The binder covered a surface of β-strands and adjoining loops, rich in aromatic and basic side chains, on a TfoX/Sxy family transcriptional regulator of competence genes from Dyella. All structures and binding outcomes described here were predictions, with no affinity measurements behind them.

Target, possibly one domain of the full protein: MSAARQELEDAATHLGLAHELRFKPMFGGLFAYFAERPCAWIDAAGLALKVAPEQQAELLKIEGVTRFVHAEGAQPSRHYLRLPPALTRDTPVFAAWLERSLHAPQKKPARKRRP

Starting design, an 80-residue minibinder: QEREREREAERQQRAFFRFLIQQYLDAEANNGENGNSFSFETFKRYLKQRADFADLEDDDYYFMYQNFKAYVKRLLRRRQ

Here is the predicted structure of the unmutated complex.
Amino acid sequence: MSAARQELEDAATHLGLAHELRFKPMFGGLFAYFAERPCAWIDAAGLALKVAPEQQAELLKIEGVTRFVHAEGAQPSRHYLRLPPALTRDTPVFAAWLERSLHAPQKKPARKRRP
Amino acid sequence: QEREREREAERQQRAFFRFLIQQYLDAEANNGENGNSFSFETFKRYLKQRADFADLEDDDYYFMYQNFKAYVKRLLRRRQ
């Protein structure tokens, strides 16, 4: 339970996609799925959105957006961006970013990728 | 009926995560250092054996693996 979960549900409702949203508790947090694909991670600190590499630069320009890290000093995530509460509380704005993240091209992990 | 399916799925998921934690701890006991022998590939292989985790991208598995390791470390530290 957290404000971030409700904020994601509100964004999905704004898009008319709430029925595709599912949550799985795991590893001390909550993994959000859209249409059976991971889309967000929620923990005590808030929400991290899964964002395709091609779209990350634009989102990172927004104040308070950072790359997710699992612990201090750990390698930053390549795909998950921590969103500040000011963004996730603004339903129309959050919904727009959520929609873009869901429509990004998906590539098979058939090639080597660097963490 | 739908709620019973949800409760059963939650029970199965908890059992699976408990299994993963035990595998991590067993590997630690056999190889000397805490968690160093429980590799990402081992974690991914276990997850792929389950239908609800079988069709994900490598980046998703890696993200889950990092969360898993951080979680286990927190569990061990709660014992003071």

In the starting model, side chains from all three binder helices gathered around target F27. Helix 3 also lay against target F31, W41 and H70, while acidic binder residues in and just after the preceding loop paired with target K24 and K50. Each variant was made from the running best, initially the starting design, and compared with it. Mutations always refer to the binder.

I21T changed a helix 1 isoleucine that had no persistent contact with the target. With I21T in place, the target was predicted to be engaged as well as by the running best. The threonine also stayed clear of the target, which probably explained the indifference, and a salt bridge that appeared between binder D59 and target R78 brought no evident benefit. The mutation was not kept.

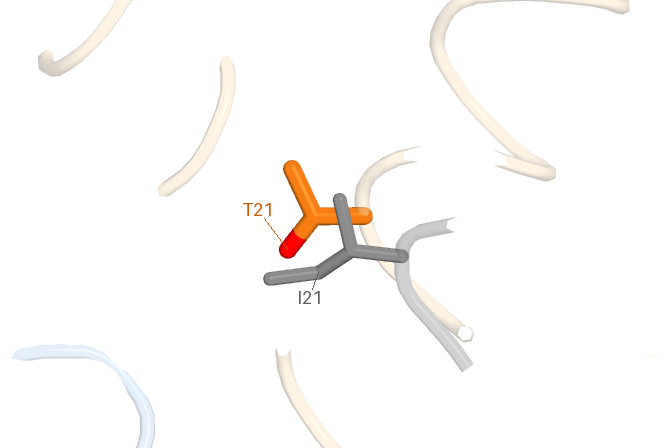
I21T, with no target residue near enough to draw; close-ups show the old side chain in gray, the new in orange and target residues in blue. The close-ups each come from a single predicted structure, whose polar contacts are dashed; some don't hold up in repeat predictions, and the text doesn't count them.

F68M replaced a helix 3 phenylalanine that rested against target F27. Of the two, the running best and the F68M variant, the better predicted binder was the variant. Methionine kept the contact, and binder I21 now reached F27 too. A flexible, unbranched side chain may have let the helices close around the target's ring more easily than a rigid aromatic did. This variant became the running best.

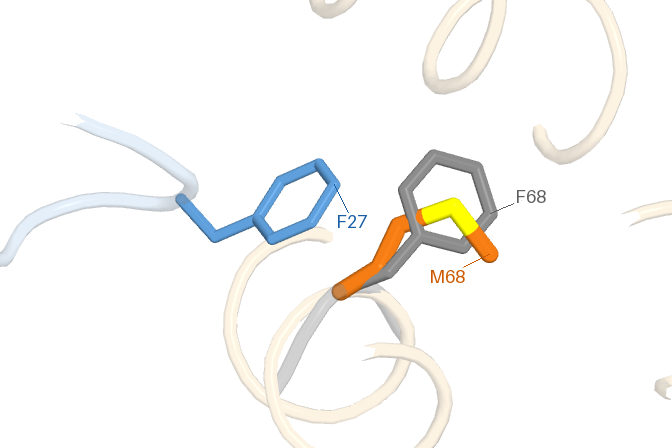
F68M beside target F27.

F17V shortened a helix 1 side chain that lay against target M26 and F27. The model flagged F17V as probably indistinguishable in affinity from the running best. Valine touched both residues, although binder I21 lost F27. A small hydrophobic group apparently sufficed here, but the running best was unchanged.

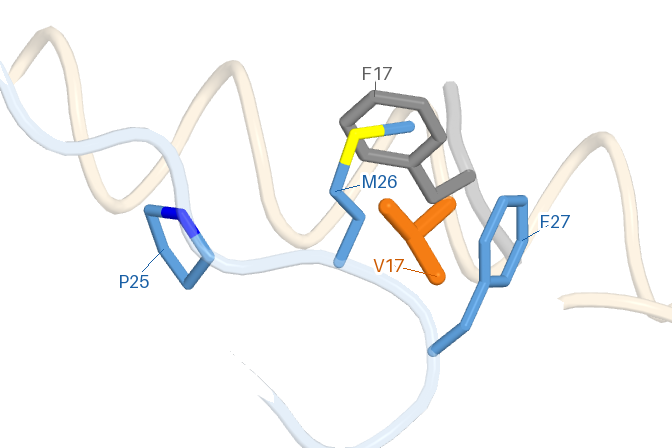
F17V with target P25, M26 and F27.

L56I, E57S and Q66K were made together. In the binder's loop, L56 had touched target P38 and E57 had formed a salt bridge with target K50, while Q66 in helix 3 had lain against target H70. With these in place, the target was predicted to be engaged worse than by the running best. I56 kept P38, and K66 kept H70 and added a hydrogen bond to the backbone of target Q75, but S57 only grazed K50. The lost salt bridge was one possible cause, though this variant could not separate the three mutations. None was kept.

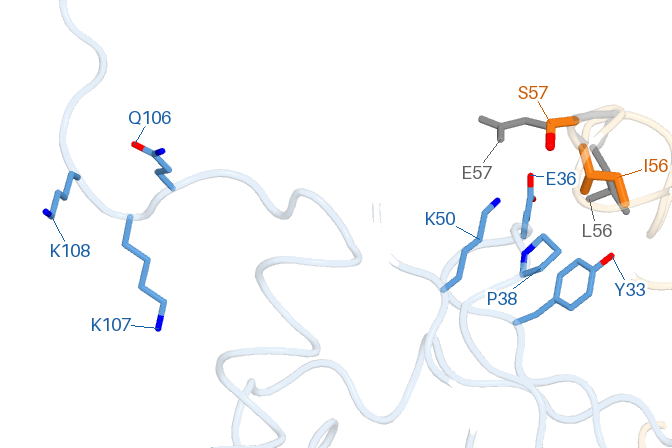
L56I and E57S with nearby target residues, including Y33, E36, P38 and K50.

A70T and Y71M altered helix 3, where A70 had touched target H70 and Y71 had covered target F27 and G28. Of the two designs, the better predicted binder was the running best. T70 hardly reached H70, and M71 retained F27 but not G28. A flat ring can lie close over a glycine backbone, and β-branched threonine is less comfortable in a helix than alanine, so either mutation might have been costly. Both were dropped.

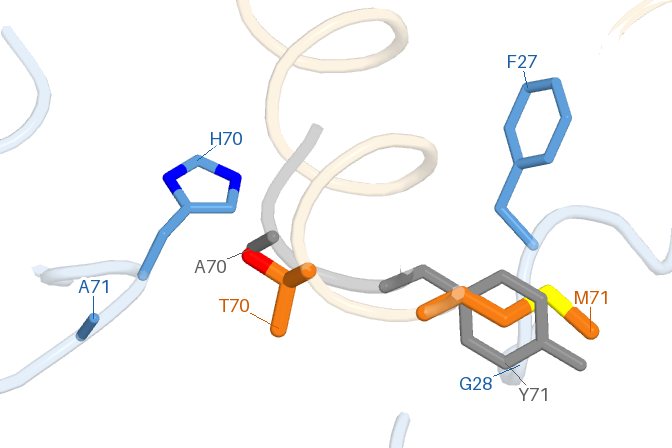
Y71M and A70T with target F27, G28, H70 and A71.

L56K, F63S and N67M came as a set. Binder L56 had touched target P38. Binder F63 had sat among target F31, W41, F68, H70, S77 and Y80, and binder N67 against target F27, W41 and H70, with H70 hydrogen-bonded to both N67 and the F63 backbone. The set was flagged as probably far looser than the running best. S63 retained only Y80, M67 added F31, and both hydrogen bonds disappeared. K56 exchanged P38 for a hydrogen bond to the target E36 backbone, and binder D52 lost its salt bridge to target K24. Emptying the aromatic pocket was a plausible, though not isolated, cause. The set was discarded.

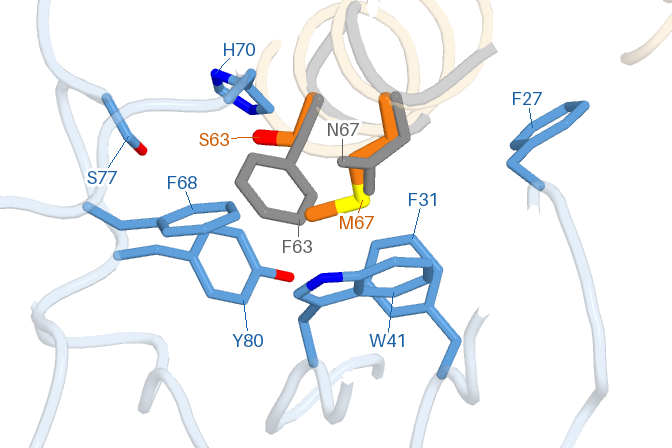
N67M and F63S with target F27, F31, W41, F68, H70, S77 and Y80.

D59T and Q66N changed helix 3 residues that had, respectively, hydrogen-bonded to target H79 and leaned on target H70. With both in place, modelled engagement of the target matched that of the running best. T59 preserved the hydrogen bond and packing with H79, and N66 still met H70. Other small polar side chains seemed able to do the same work, and neither mutation was carried forward.

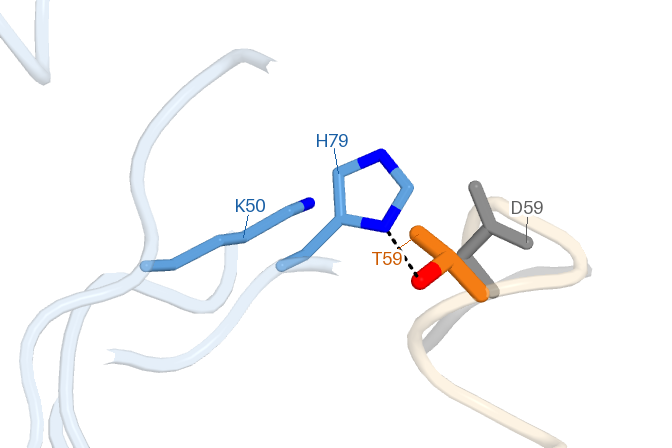
D59T with target K50 and H79.

E57S was made alone, at the loop glutamate that paired with target K50. Between the running best and this variant, neither was predicted to be the better binder. Serine made only glancing contact with K50, and the salt bridge from binder D52 to target K24 also lapsed. These ion pairs thus appeared dispensable, perhaps because water competed for them. The earlier triple mutant's decline more likely involved L56I, Q66K or the combination. E57S was not retained.

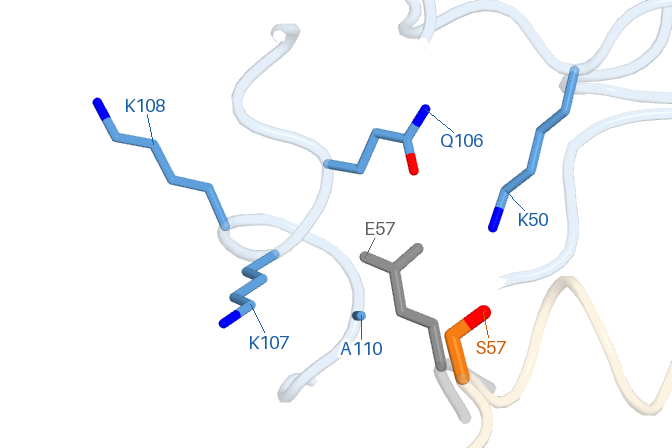
E57S with target K50, Q106, K107, K108 and A110.

Q23R placed a positive charge at a helix 1 position that had no lasting target contact. It was flagged as probably indistinguishable from the running best. Arginine likewise found no partner, as expected for a site outside the interface, and the running best stood.

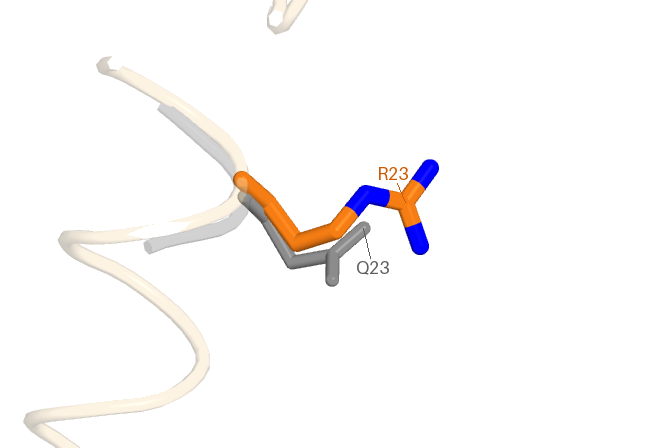
Q23R, with no target residue close enough to be drawn.

F63L changed the binder phenylalanine seated among target F31, W41, F68, H70, S77 and Y80. With F63L in place, the target was predicted to be engaged about as well as before. Leucine kept the aromatic neighbours, losing S77 and the backbone hydrogen bond to H70, while binder D59 shifted from target H79 to S77 and R78. The pocket therefore seemed to need hydrophobic filling more than a ring as such. F63L was not adopted.

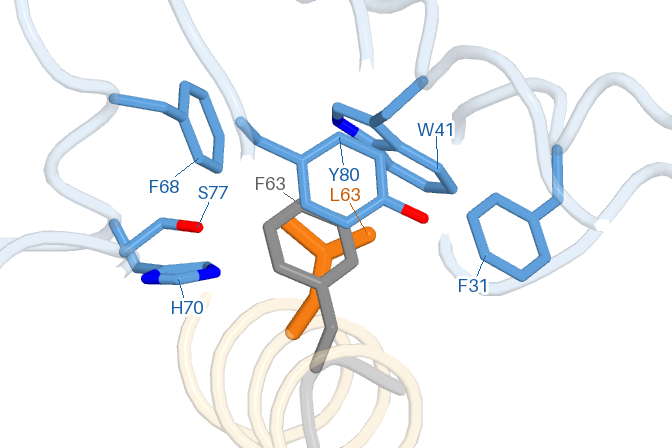
F63L among target F31, W41, F68, H70, S77 and Y80.

D58S and M68W paired a binder position lacking regular target contact with the methionine beside target F27. Of the two designs, the running best was computed to bind better. S58 remained away from the target and W68 still touched F27, but binder I21, F53 and M64 lost contact with target F27, K24 and M26, respectively. The bulky indole may have propped the interface apart, although a contribution from D58S could not be excluded. Both were dropped.

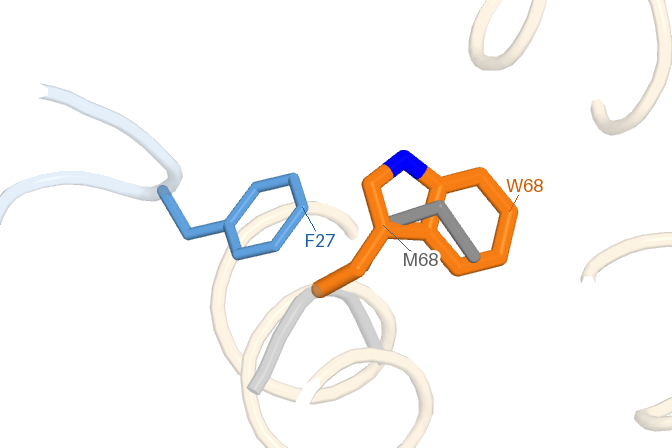
M68W beside target F27.

F53T, F63I and N67W were combined. Binder F53 had rested on target K24 and M26, F63 had filled the aromatic pocket, and N67 had touched target F27 and W41 and hydrogen-bonded to H70. The combination was flagged as probably much looser than the running best. T53 only brushed M26 and Y33, and I63 kept just target F68 and Y80. W67 hydrogen-bonded to the F27 backbone and reached target D43 and F68, but gave up H70. Since leucine had been tolerated at 63, side-chain shape may have mattered there, or the other mutations may have done the damage. None was kept.

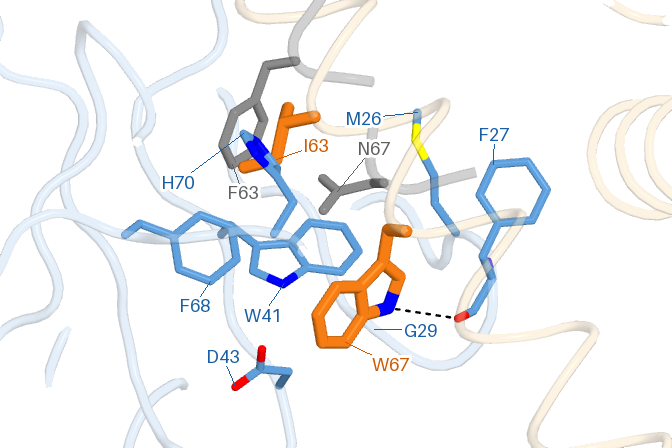
F63I and N67W with target residues including F27, W41, D43, F68 and H70.

F17V, N30E and M68Q were introduced together. Binder F17 had touched target M26 and F27, M68 had touched F27, and N30 had no stable contact. With these in place, predicted engagement was far worse than for the running best. V17 kept only F27, and E30 stayed off the target. Q68 touched M26 and F27 and hydrogen-bonded to the F27 backbone, but binder I21 and F43 both lost that ring. As F17V alone had been neutral, a polar amide disturbing the hydrophobic cluster was a reasonable suspect, with N30E not ruled out. The variant was discarded.

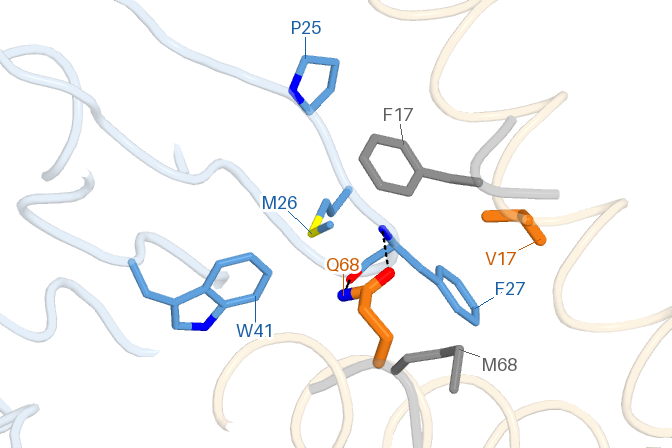
M68Q and F17V with target P25, M26, F27 and W41.

L20Y, Q66M and M68L changed binder residues that had, in turn, grazed target F27, touched H70 and rested on F27. Of the two designs, the better predicted binder was the running best, by a wide margin. Each new side chain made much the same contact as the old. Binder I21 lost F27, but that had been harmless with F17V alone, so the contacts did not explain the drop. No mutation was retained.

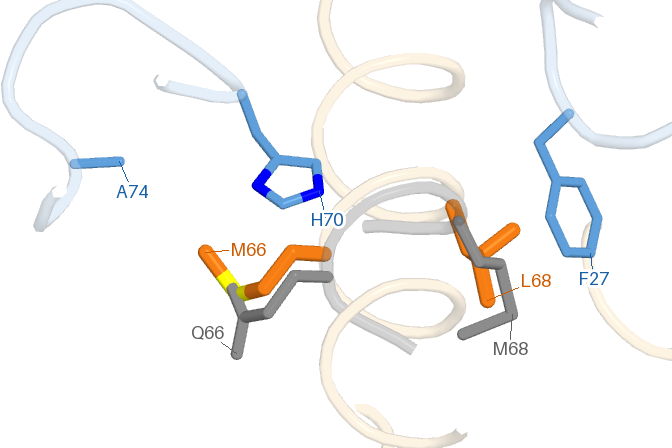
Q66M and M68L with target F27, H70 and A74.

Q13D and M64Q altered a helix 1 glutamine that only skimmed target K24 and P25 in the running best, and a helix 3 methionine that lay on target M26 and F31. The pair was flagged as probably tighter than the running best. D13 formed a salt bridge with K24, and Q64 kept M26 and F31 while adding W41. Binder D52 gained a salt bridge with target R22 and a backbone hydrogen bond to Y33, although binder F63 lost F31. Better charge matching along the basic strand may have helped, as may glutamine's fit against the rings. Both mutations entered the running best.

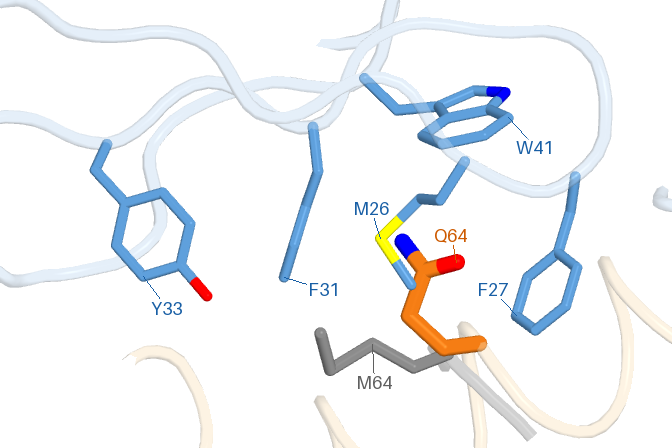
M64Q with target M26, F27, F31, Y33 and W41.

F16L, F17V and L47M were made on that new background. Binder F17 had touched target M26 and F27, whereas F16 and the helix 2 residue L47 had no consistent contact. With these in place, the target was predicted to be engaged better than by the running best. L16 stayed off the target, V17 kept both partners, and M47 reached M26. Binder L20 and Q64 also settled against F27. Methionine's longer reach and smaller helix 1 side chains may together have allowed a closer fit, though no single mutation could be credited. All three were carried forward.

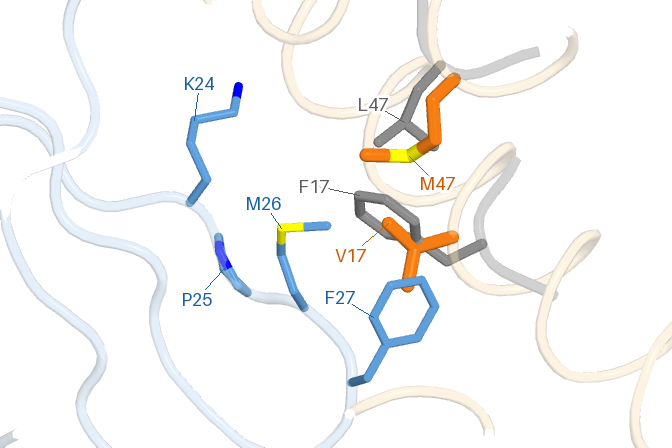
F17V and L47M with target K24, P25, M26 and F27.

That variant was the best overall, carrying Q13D, F16L, F17V, L47M, M64Q and F68M. It was predicted to bind far better than the starting design, and its interface was modelled with confidence.

Final design: QEREREREAERQDRALVRFLIQQYLDAEANNGENGNSFSFETFKRYMKQRADFADLEDDDYYFQYQNMKAYVKRLLRRRQ

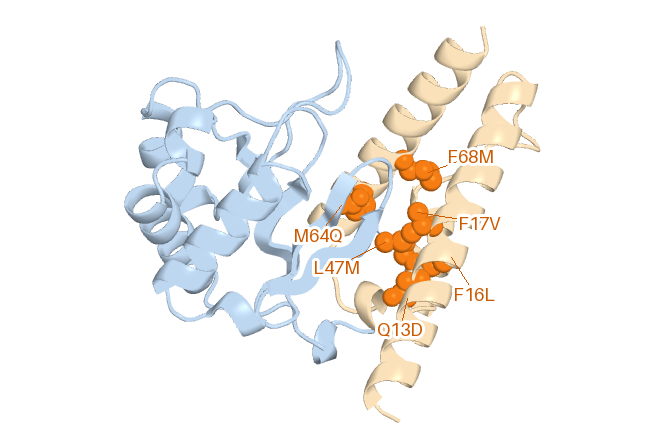
The final complex, with the target in pale blue, the binder in pale orange and side chains that differ from the start as orange spheres.

The predictions favored a close, largely hydrophobic enclosure of target M26 and F27, built from binder V17, L20, I21, F43, M47, F53, M68 and Y71. Methionine at 68 was the only improvement traced to a single mutation. The target's aromatic pocket of W41, F68, H70 and Y80 accepted phenylalanine or leucine from position 63, supported by N67 and Q64. Around these patches, the favored design set acidic D13, D52 and D60 against target R22, K24 and K50, whereas the charges at 57 and 59 appeared optional.

The predictions disfavored variants with tryptophan, glutamine or leucine at 68, serine or isoleucine at 63, or replacements of F53, L56, N67, A70 or Y71, although each of these was seen only alongside other mutations. New hydrogen bonds to the target backbone did not rescue such variants, and keeping both hydrophobic patches snugly filled appeared to matter more.